The starting design is a 64-residue minibinder that rests two helices against the bacterial nitrogenase molybdenum-iron protein NifX.

Target sequence: MKVAFATQDLKRVDAHFGWAKNIAIYDVDPDGHRFVEAVEFDGDLKEDGNEDKLAPKIEAIKDCAILYVAAIGGSGAARVVANNIHPMKVTQPEEISDLLGKLQAVLAGTPPPWLRKALAKGQERVLDFEE

Starting design: QKKKKKIEIKILDFILEFMRDIRRKLARAAEKGEMDDEELDKKFEAVFELQQEYFELLIEMVEQ

The two are predicted to dock like this:
Amino acid sequence: MKVAFATQDLKRVDAHFGWAKNIAIYDVDPDGHRFVEAVEFDGDLKEDGNEDKLAPKIEAIKDCAILYVAAIGGSGAARVVANNIHPMKVTQPEEISDLLGKLQAVLAGTPPPWLRKALAKGQERVLDFEE
Amino acid sequence: QKKKKKIEIKILDFILEFMRDIRRKLARAAEKGEMDDEELDKKFEAVFELQQEYFELLIEMVEQ
């Protein structure tokens, strides 16, 4: 399953979703995790006053099950939820590698139903490809 | 031992259902324009606090 991280330095979850310089995307399953891509965004998105500036970020994460942020506004969170993405807020900057390790451990154990559904959806895509 | 684990599972299931229901209601209210940005901010902050507690409990159960 794909997991997105709002980040300034590509190492920690330290960015507000609306102002994040980067969105880092990883693929996570019970056996491991791997880097997929980092999508870079213009730094002055908020100053334009254009609500469409969130649309590129929403589009970039549309295939993700989870979005980790340091902060997110309620209207942004509502748009993320409306796209079937689970926004997760960290209370302090956390290493992306630490969050991936914890998430992988949950997936390898007895994951809750919403994570099992997210994992199965990702595996369904793989199975469809392999026919 | 079994009784404690059964209670923990029930607590996790309740928190999960509660968070899911709240998030969907908030997203729908935002789409309908029934809630201003300040109210959305406050309600999502409460959701994020519950999600943090939920994830901590989930990790604790996996690490045992």

The binder's first helix lies against the target's Ala78, Val81, His86 and Trp114. Its second runs from the target's Gly74, across the strand carrying Met88 and Lys89, to the helix bearing Lys102 and Val106. All structures and binding changes described here are computational predictions, not experimental observations.

## Design 1

In the starting design, Asp41Thr + Phe44Leu replaces an aspartate hydrogen-bonded to the target's Gly74 backbone and a ring lying on Gly74, Ala77, Ala78 and Val81. Predicted binding is reduced. The model cannot place the binder reliably; shallow surfaces like this may need the broad ring, the hydrogen bond or both.

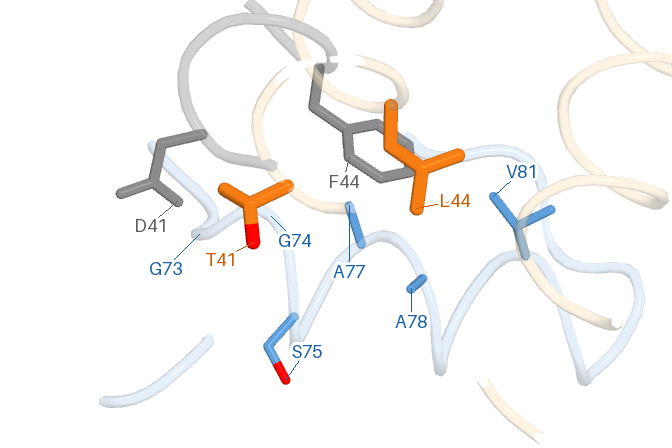
Asp41Thr + Phe44Leu near the target's Gly74, Ala78 and Val81, with old side chains gray, new ones orange and target residues blue. Throughout, dashed lines are the polar contacts of just the one model drawn; the description keeps to bonds found in a majority of the models.

## Design 2

Phe44Tyr + Glu45Arg adds a hydroxyl to that ring and reverses a charge paired with the target's Lys89. The pair is predicted to be severely damaging. No dependable pose emerges. Arginine may repel Lys89, or the hydroxyl may fit poorly on the nonpolar patch.

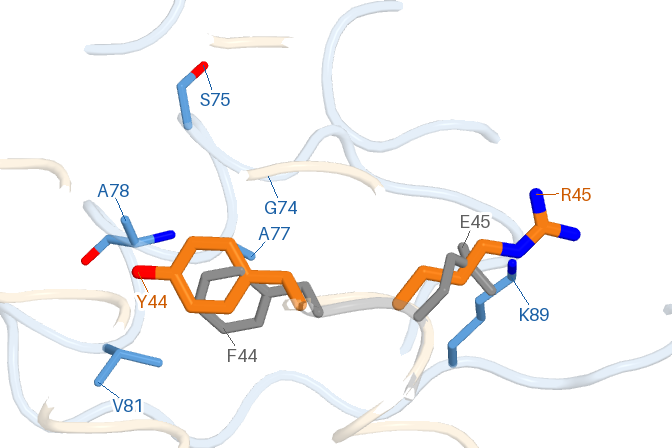
Phe44Tyr + Glu45Arg, laid onto the earlier design's pose, near the target's Ala77, Val81 and Lys89.

## Design 3

Arg20His changes a first-helix residue with no lasting target contact. Predicted binding is improved. The histidine hydrogen-bonds to the target's His86 and sits against His86 and Trp114, suggesting that a compact polar ring suits this aromatic site. The binder's Asp13, Leu16 and Glu17 also gain contacts on the target's Pro112–Pro113 loop, although Leu16 leaves Trp114 and Gln51 loses a backbone hydrogen bond. This becomes the best design so far.

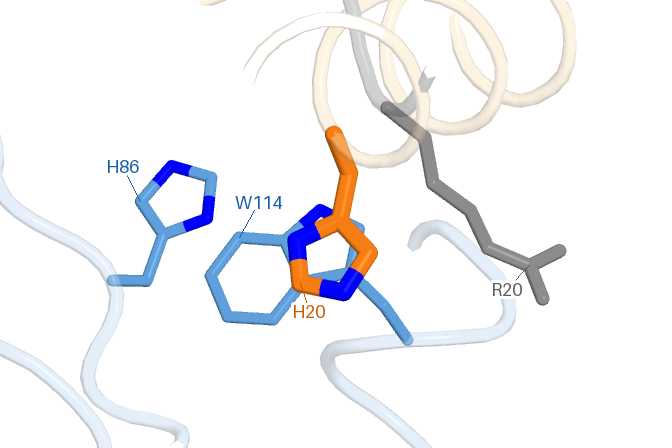
Arg20His beside the target's His86 and Trp114.

## Design 4

Leu40Tyr + Asp41Thr alters a leucine touching the target's Gly74 and Ser75, and the aspartate bonded to Gly74. By the model, this design is far less likely to bind than the best design so far. Its placement is uncertain. Asp41Thr appeared in Design 1 too, hinting that the hydrogen bond matters, but it is never tested alone.

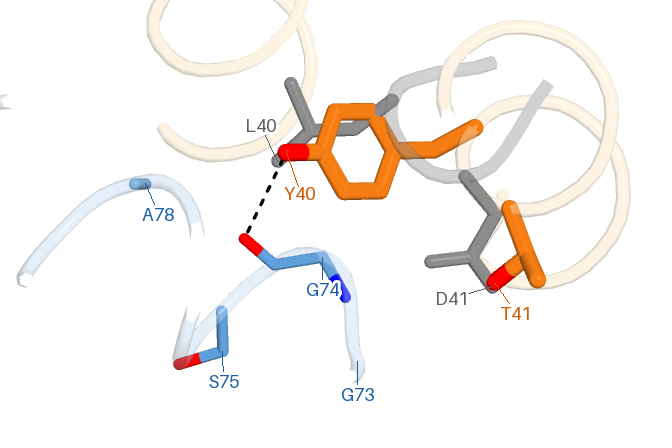
Leu40Tyr + Asp41Thr near the target's Gly74 and Ser75.

## Design 5

Leu58Phe + Glu63Gln changes a leucine against the target's Val106 and Pro112, and a glutamate grazing Lys102 and Ala105. Predicted binding is reduced. Phenylalanine finds no new partners, glutamine brushes only Ala105, and the binder's Arg23 and Val62 lose contacts. Extra bulk may shift the helices, or the lost charge near the target's Lys102 may matter.

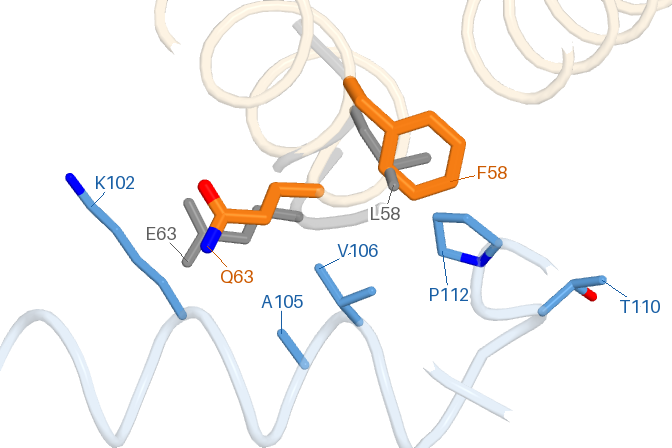
Leu58Phe + Glu63Gln near the target's Lys102, Ala105, Val106 and Pro112.

## Design 6

His20Arg + Val62Met removes the histidine at the target's His86 and Trp114 and lengthens a valine touching Ala105 and Val106. Predicted binding is sharply reduced. Arginine keeps Trp114 but loses His86, while methionine trades Ala105 for Gly109 and Thr110. Undoing Design 3 probably explains part of the loss, though methionine may contribute.

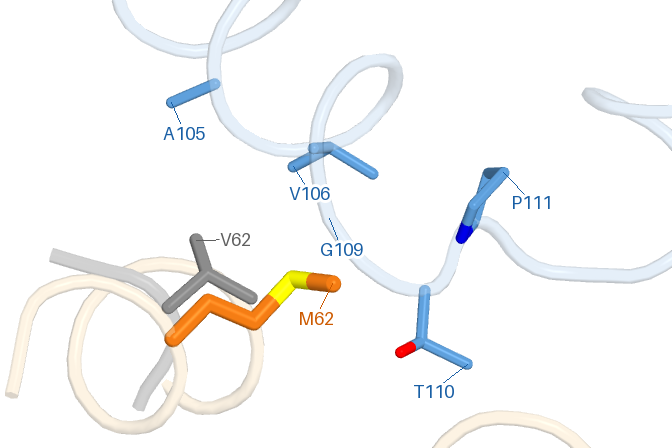
Val62Met near the target's Ala105, Val106, Gly109 and Thr110.

## Design 7

Glu17Leu + Gln52Tyr replaces a glutamate that touches the target's Pro113 and Trp114 and hydrogen-bonds to the Trp114 backbone, plus a glutamine against Thr91. The combination is predicted to be damaging. Tyrosine stays on Thr91, but leucine makes no stable contact, and the binder's His20 loses the target's His86. The polar group at position 17 may help hold the first helix in place.

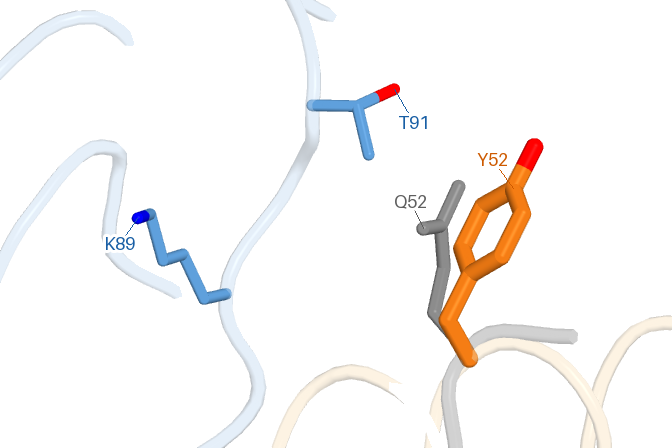
Gln52Tyr near the target's Lys89 and Thr91.

## Design 8

Arg23Met + Ile59Val changes an arginine that lies on the target's Val81, His86 and Pro87 and hydrogen-bonds to His86, and an isoleucine against Lys102. Predicted binding is greatly improved. Methionine covers the same residues without the hydrogen bond, valine retains Lys102, and the binder's Gln51 regains its bond to the target's Pro87 backbone. Methionine plausibly fills this largely nonpolar site without burying a charge, but neither change is isolated. Both join His20 in the best design so far.

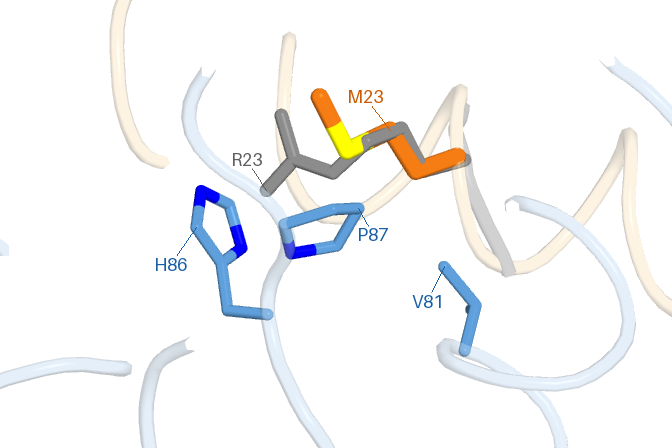
Arg23Met against the target's Val81, His86 and Pro87.

## Design 9

Glu49Thr changes a second-helix residue without a persistent target contact. Predicted binding is essentially unchanged. Threonine is equally uninvolved, which probably explains the result, and is not kept.

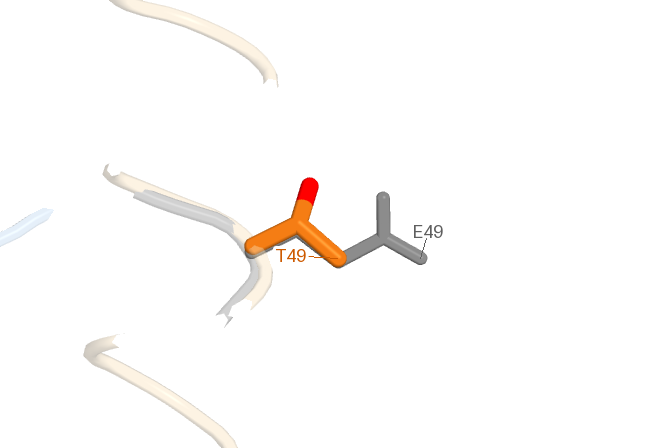
Glu49Thr, with no target residue close enough to be drawn.

## Design 10

Arg24Ile replaces an arginine resting on the target's Val81. The change is predicted to be tolerated. Isoleucine only skims Val81, suggesting that this contact contributes little. Arg24 stays.

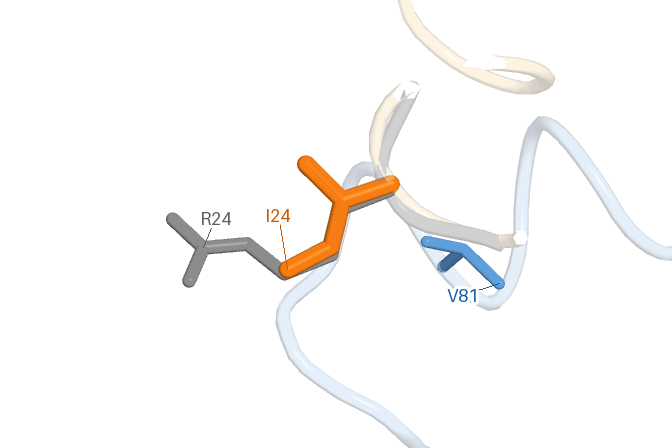
Arg24Ile beside the target's Val81.

## Design 11

Leu16Ile + Met23Asn alters a leucine on the target's Pro112 and the methionine spanning Val81, His86 and Pro87. The model makes this design much less likely to bind. Isoleucine keeps Pro112, but asparagine reaches only Val81, and the binder's Gln51 loses its Pro87 hydrogen bond. A short polar side chain probably leaves the site underfilled, although Ile16 may share the cost.

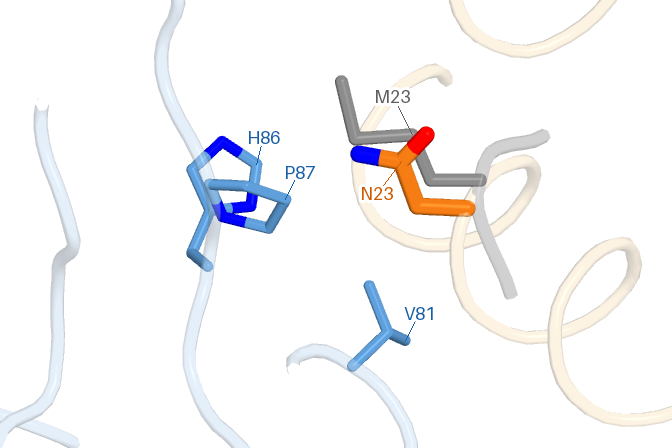
Met23Asn near the target's Val81, His86 and Pro87.

## Design 12

Glu45Asp shortens the acid paired with the target's Lys89. Predicted binding is about the same. Aspartate preserves the salt bridge, so charge appears more important than length here. Glu45 is retained.

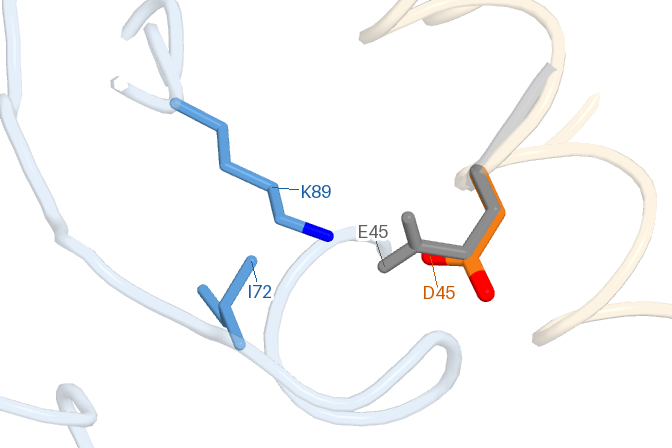
Glu45Asp near the target's Ile72 and Lys89.

## Design 13

Ala27Val + Val62Leu enlarges an alanine on the target's Ala78 and Val81 and the valine on Ala105 and Val106. Predicted binding is reduced. Val27 adds the target's Ala82, but Leu62 loses Ala105 and the binder's Leu40 leaves Ser75. Either larger side chain may push the binder away from a close fit.

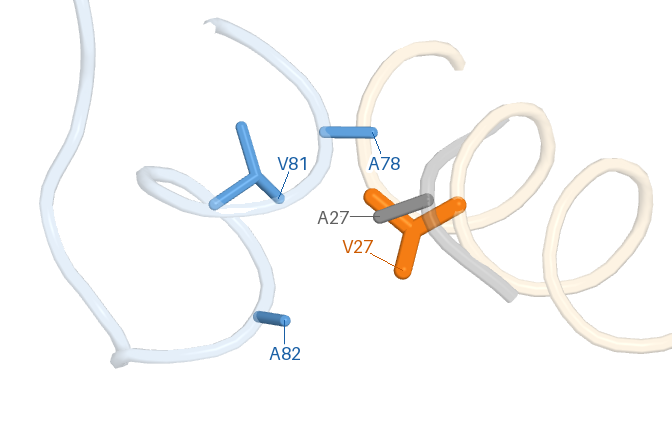
Ala27Val against the target's Ala78, Val81 and Ala82.

## Design 14

Glu17Gln + Phe48Met changes the glutamate at the target's Pro113 and Trp114 and a ring touching Ile72, Ala77, Pro87 and Lys89. Together they are predicted to be tolerated. Glutamine preserves the contacts and backbone hydrogen bond, suggesting that charge is unnecessary there. Methionine covers the ring's partners except Ala77, so a flexible nonpolar chain seems adequate. Neither change is carried forward.

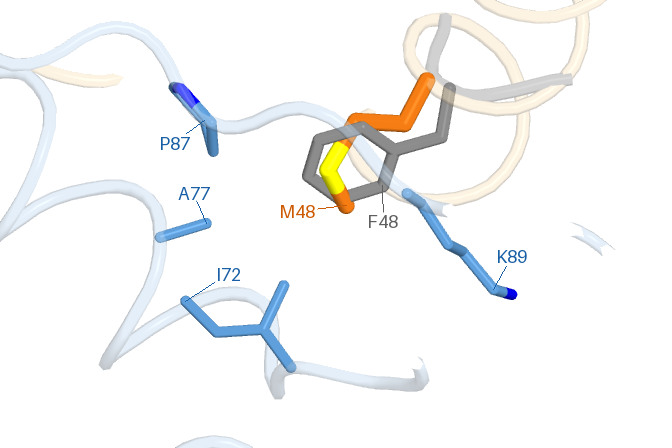
Phe48Met near the target's Ile72, Ala77, Pro87 and Lys89.

## Design 15

Leu40Phe + Gln51Asp changes the leucine on the target's Gly74 and Ser75, and a glutamine that touches His86 and Met88 and hydrogen-bonds to His86 and the Pro87 backbone. The predicted damage is large. Phenylalanine exchanges Ser75 for Ala78, and the binder's Phe44 loses the target's Gly74, perhaps through crowding. Aspartate keeps only the His86 bond; it is shorter and lacks an amide to donate to the backbone.

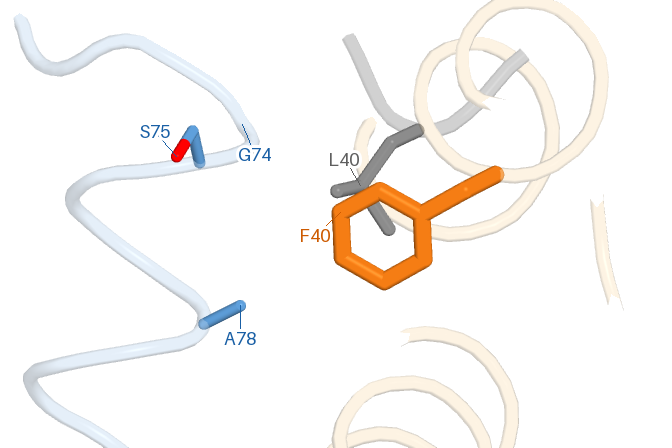
Leu40Phe near the target's Gly74, Ser75 and Ala78.

## Design 16

Gln51Arg + Val62Lys replaces that glutamine and the valine on the target's Ala105 and Val106. Predicted binding is strongly reduced. Arginine keeps the Pro87 bond but loses His86 and Met88. Lysine retains valine's partners and adds backbone hydrogen bonds to Val106, Ala108 and Thr110, while the binder's Glu17 loses its bond to Trp114. The new bonds apparently cannot offset the disruption elsewhere.

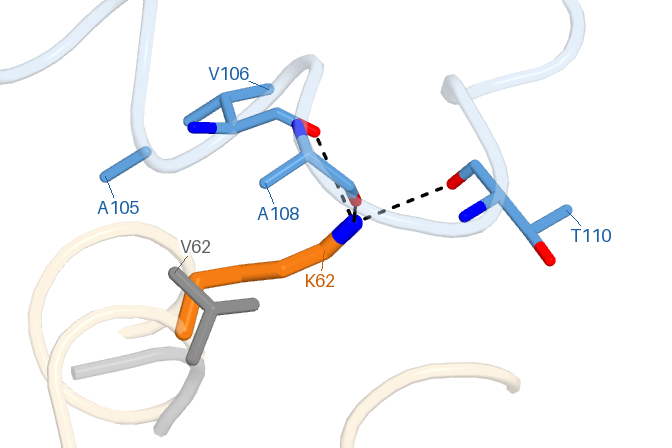
Val62Lys near the target's Ala105, Val106, Ala108 and Thr110.

## What the predictions favor

The best design overall is Design 8, carrying Arg20His + Arg23Met + Ile59Val. Its predicted binding is greatly improved over the start, and its interface is modelled with confidence.

Final design: QKKKKKIEIKILDFILEFMHDIMRKLARAAEKGEMDDEELDKKFEAVFELQQEYFELLVEMVEQ

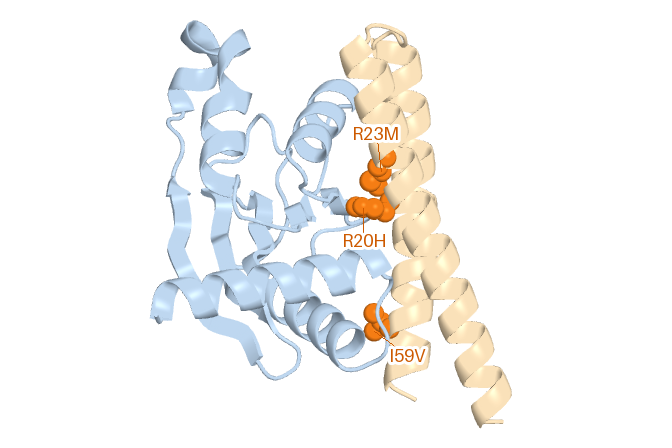
The final complex, with the target pale blue, the binder pale orange and side chains that differ from the start as orange spheres.

Around the target's His86, the predictions favor histidine at binder position 20, a long nonpolar methionine at 23, and glutamine at 51 bridging His86 and the Pro87 backbone. At the target's Gly74–Val81 patch, they favor retaining Leu40, Asp41 and Phe44. Binder position 45 suits either acid facing the target's Lys89, 48 accepts phenylalanine or methionine, and 17 accepts glutamate or glutamine for bonding to the target's Trp114 backbone. The binder's Phe55, Leu58, Val59 and Val62 cover the target's Lys102–Val106 helix, while positions 24 and 49 appear permissive.

The predictions argue against larger side chains at binder positions 27, 40, 58 and 62, a charge at 51, a positive charge at 45, a short polar residue at 23, and losing the hydrogen bonds at 17 and 41. These cautions come from paired changes, so each individual effect remains an inference.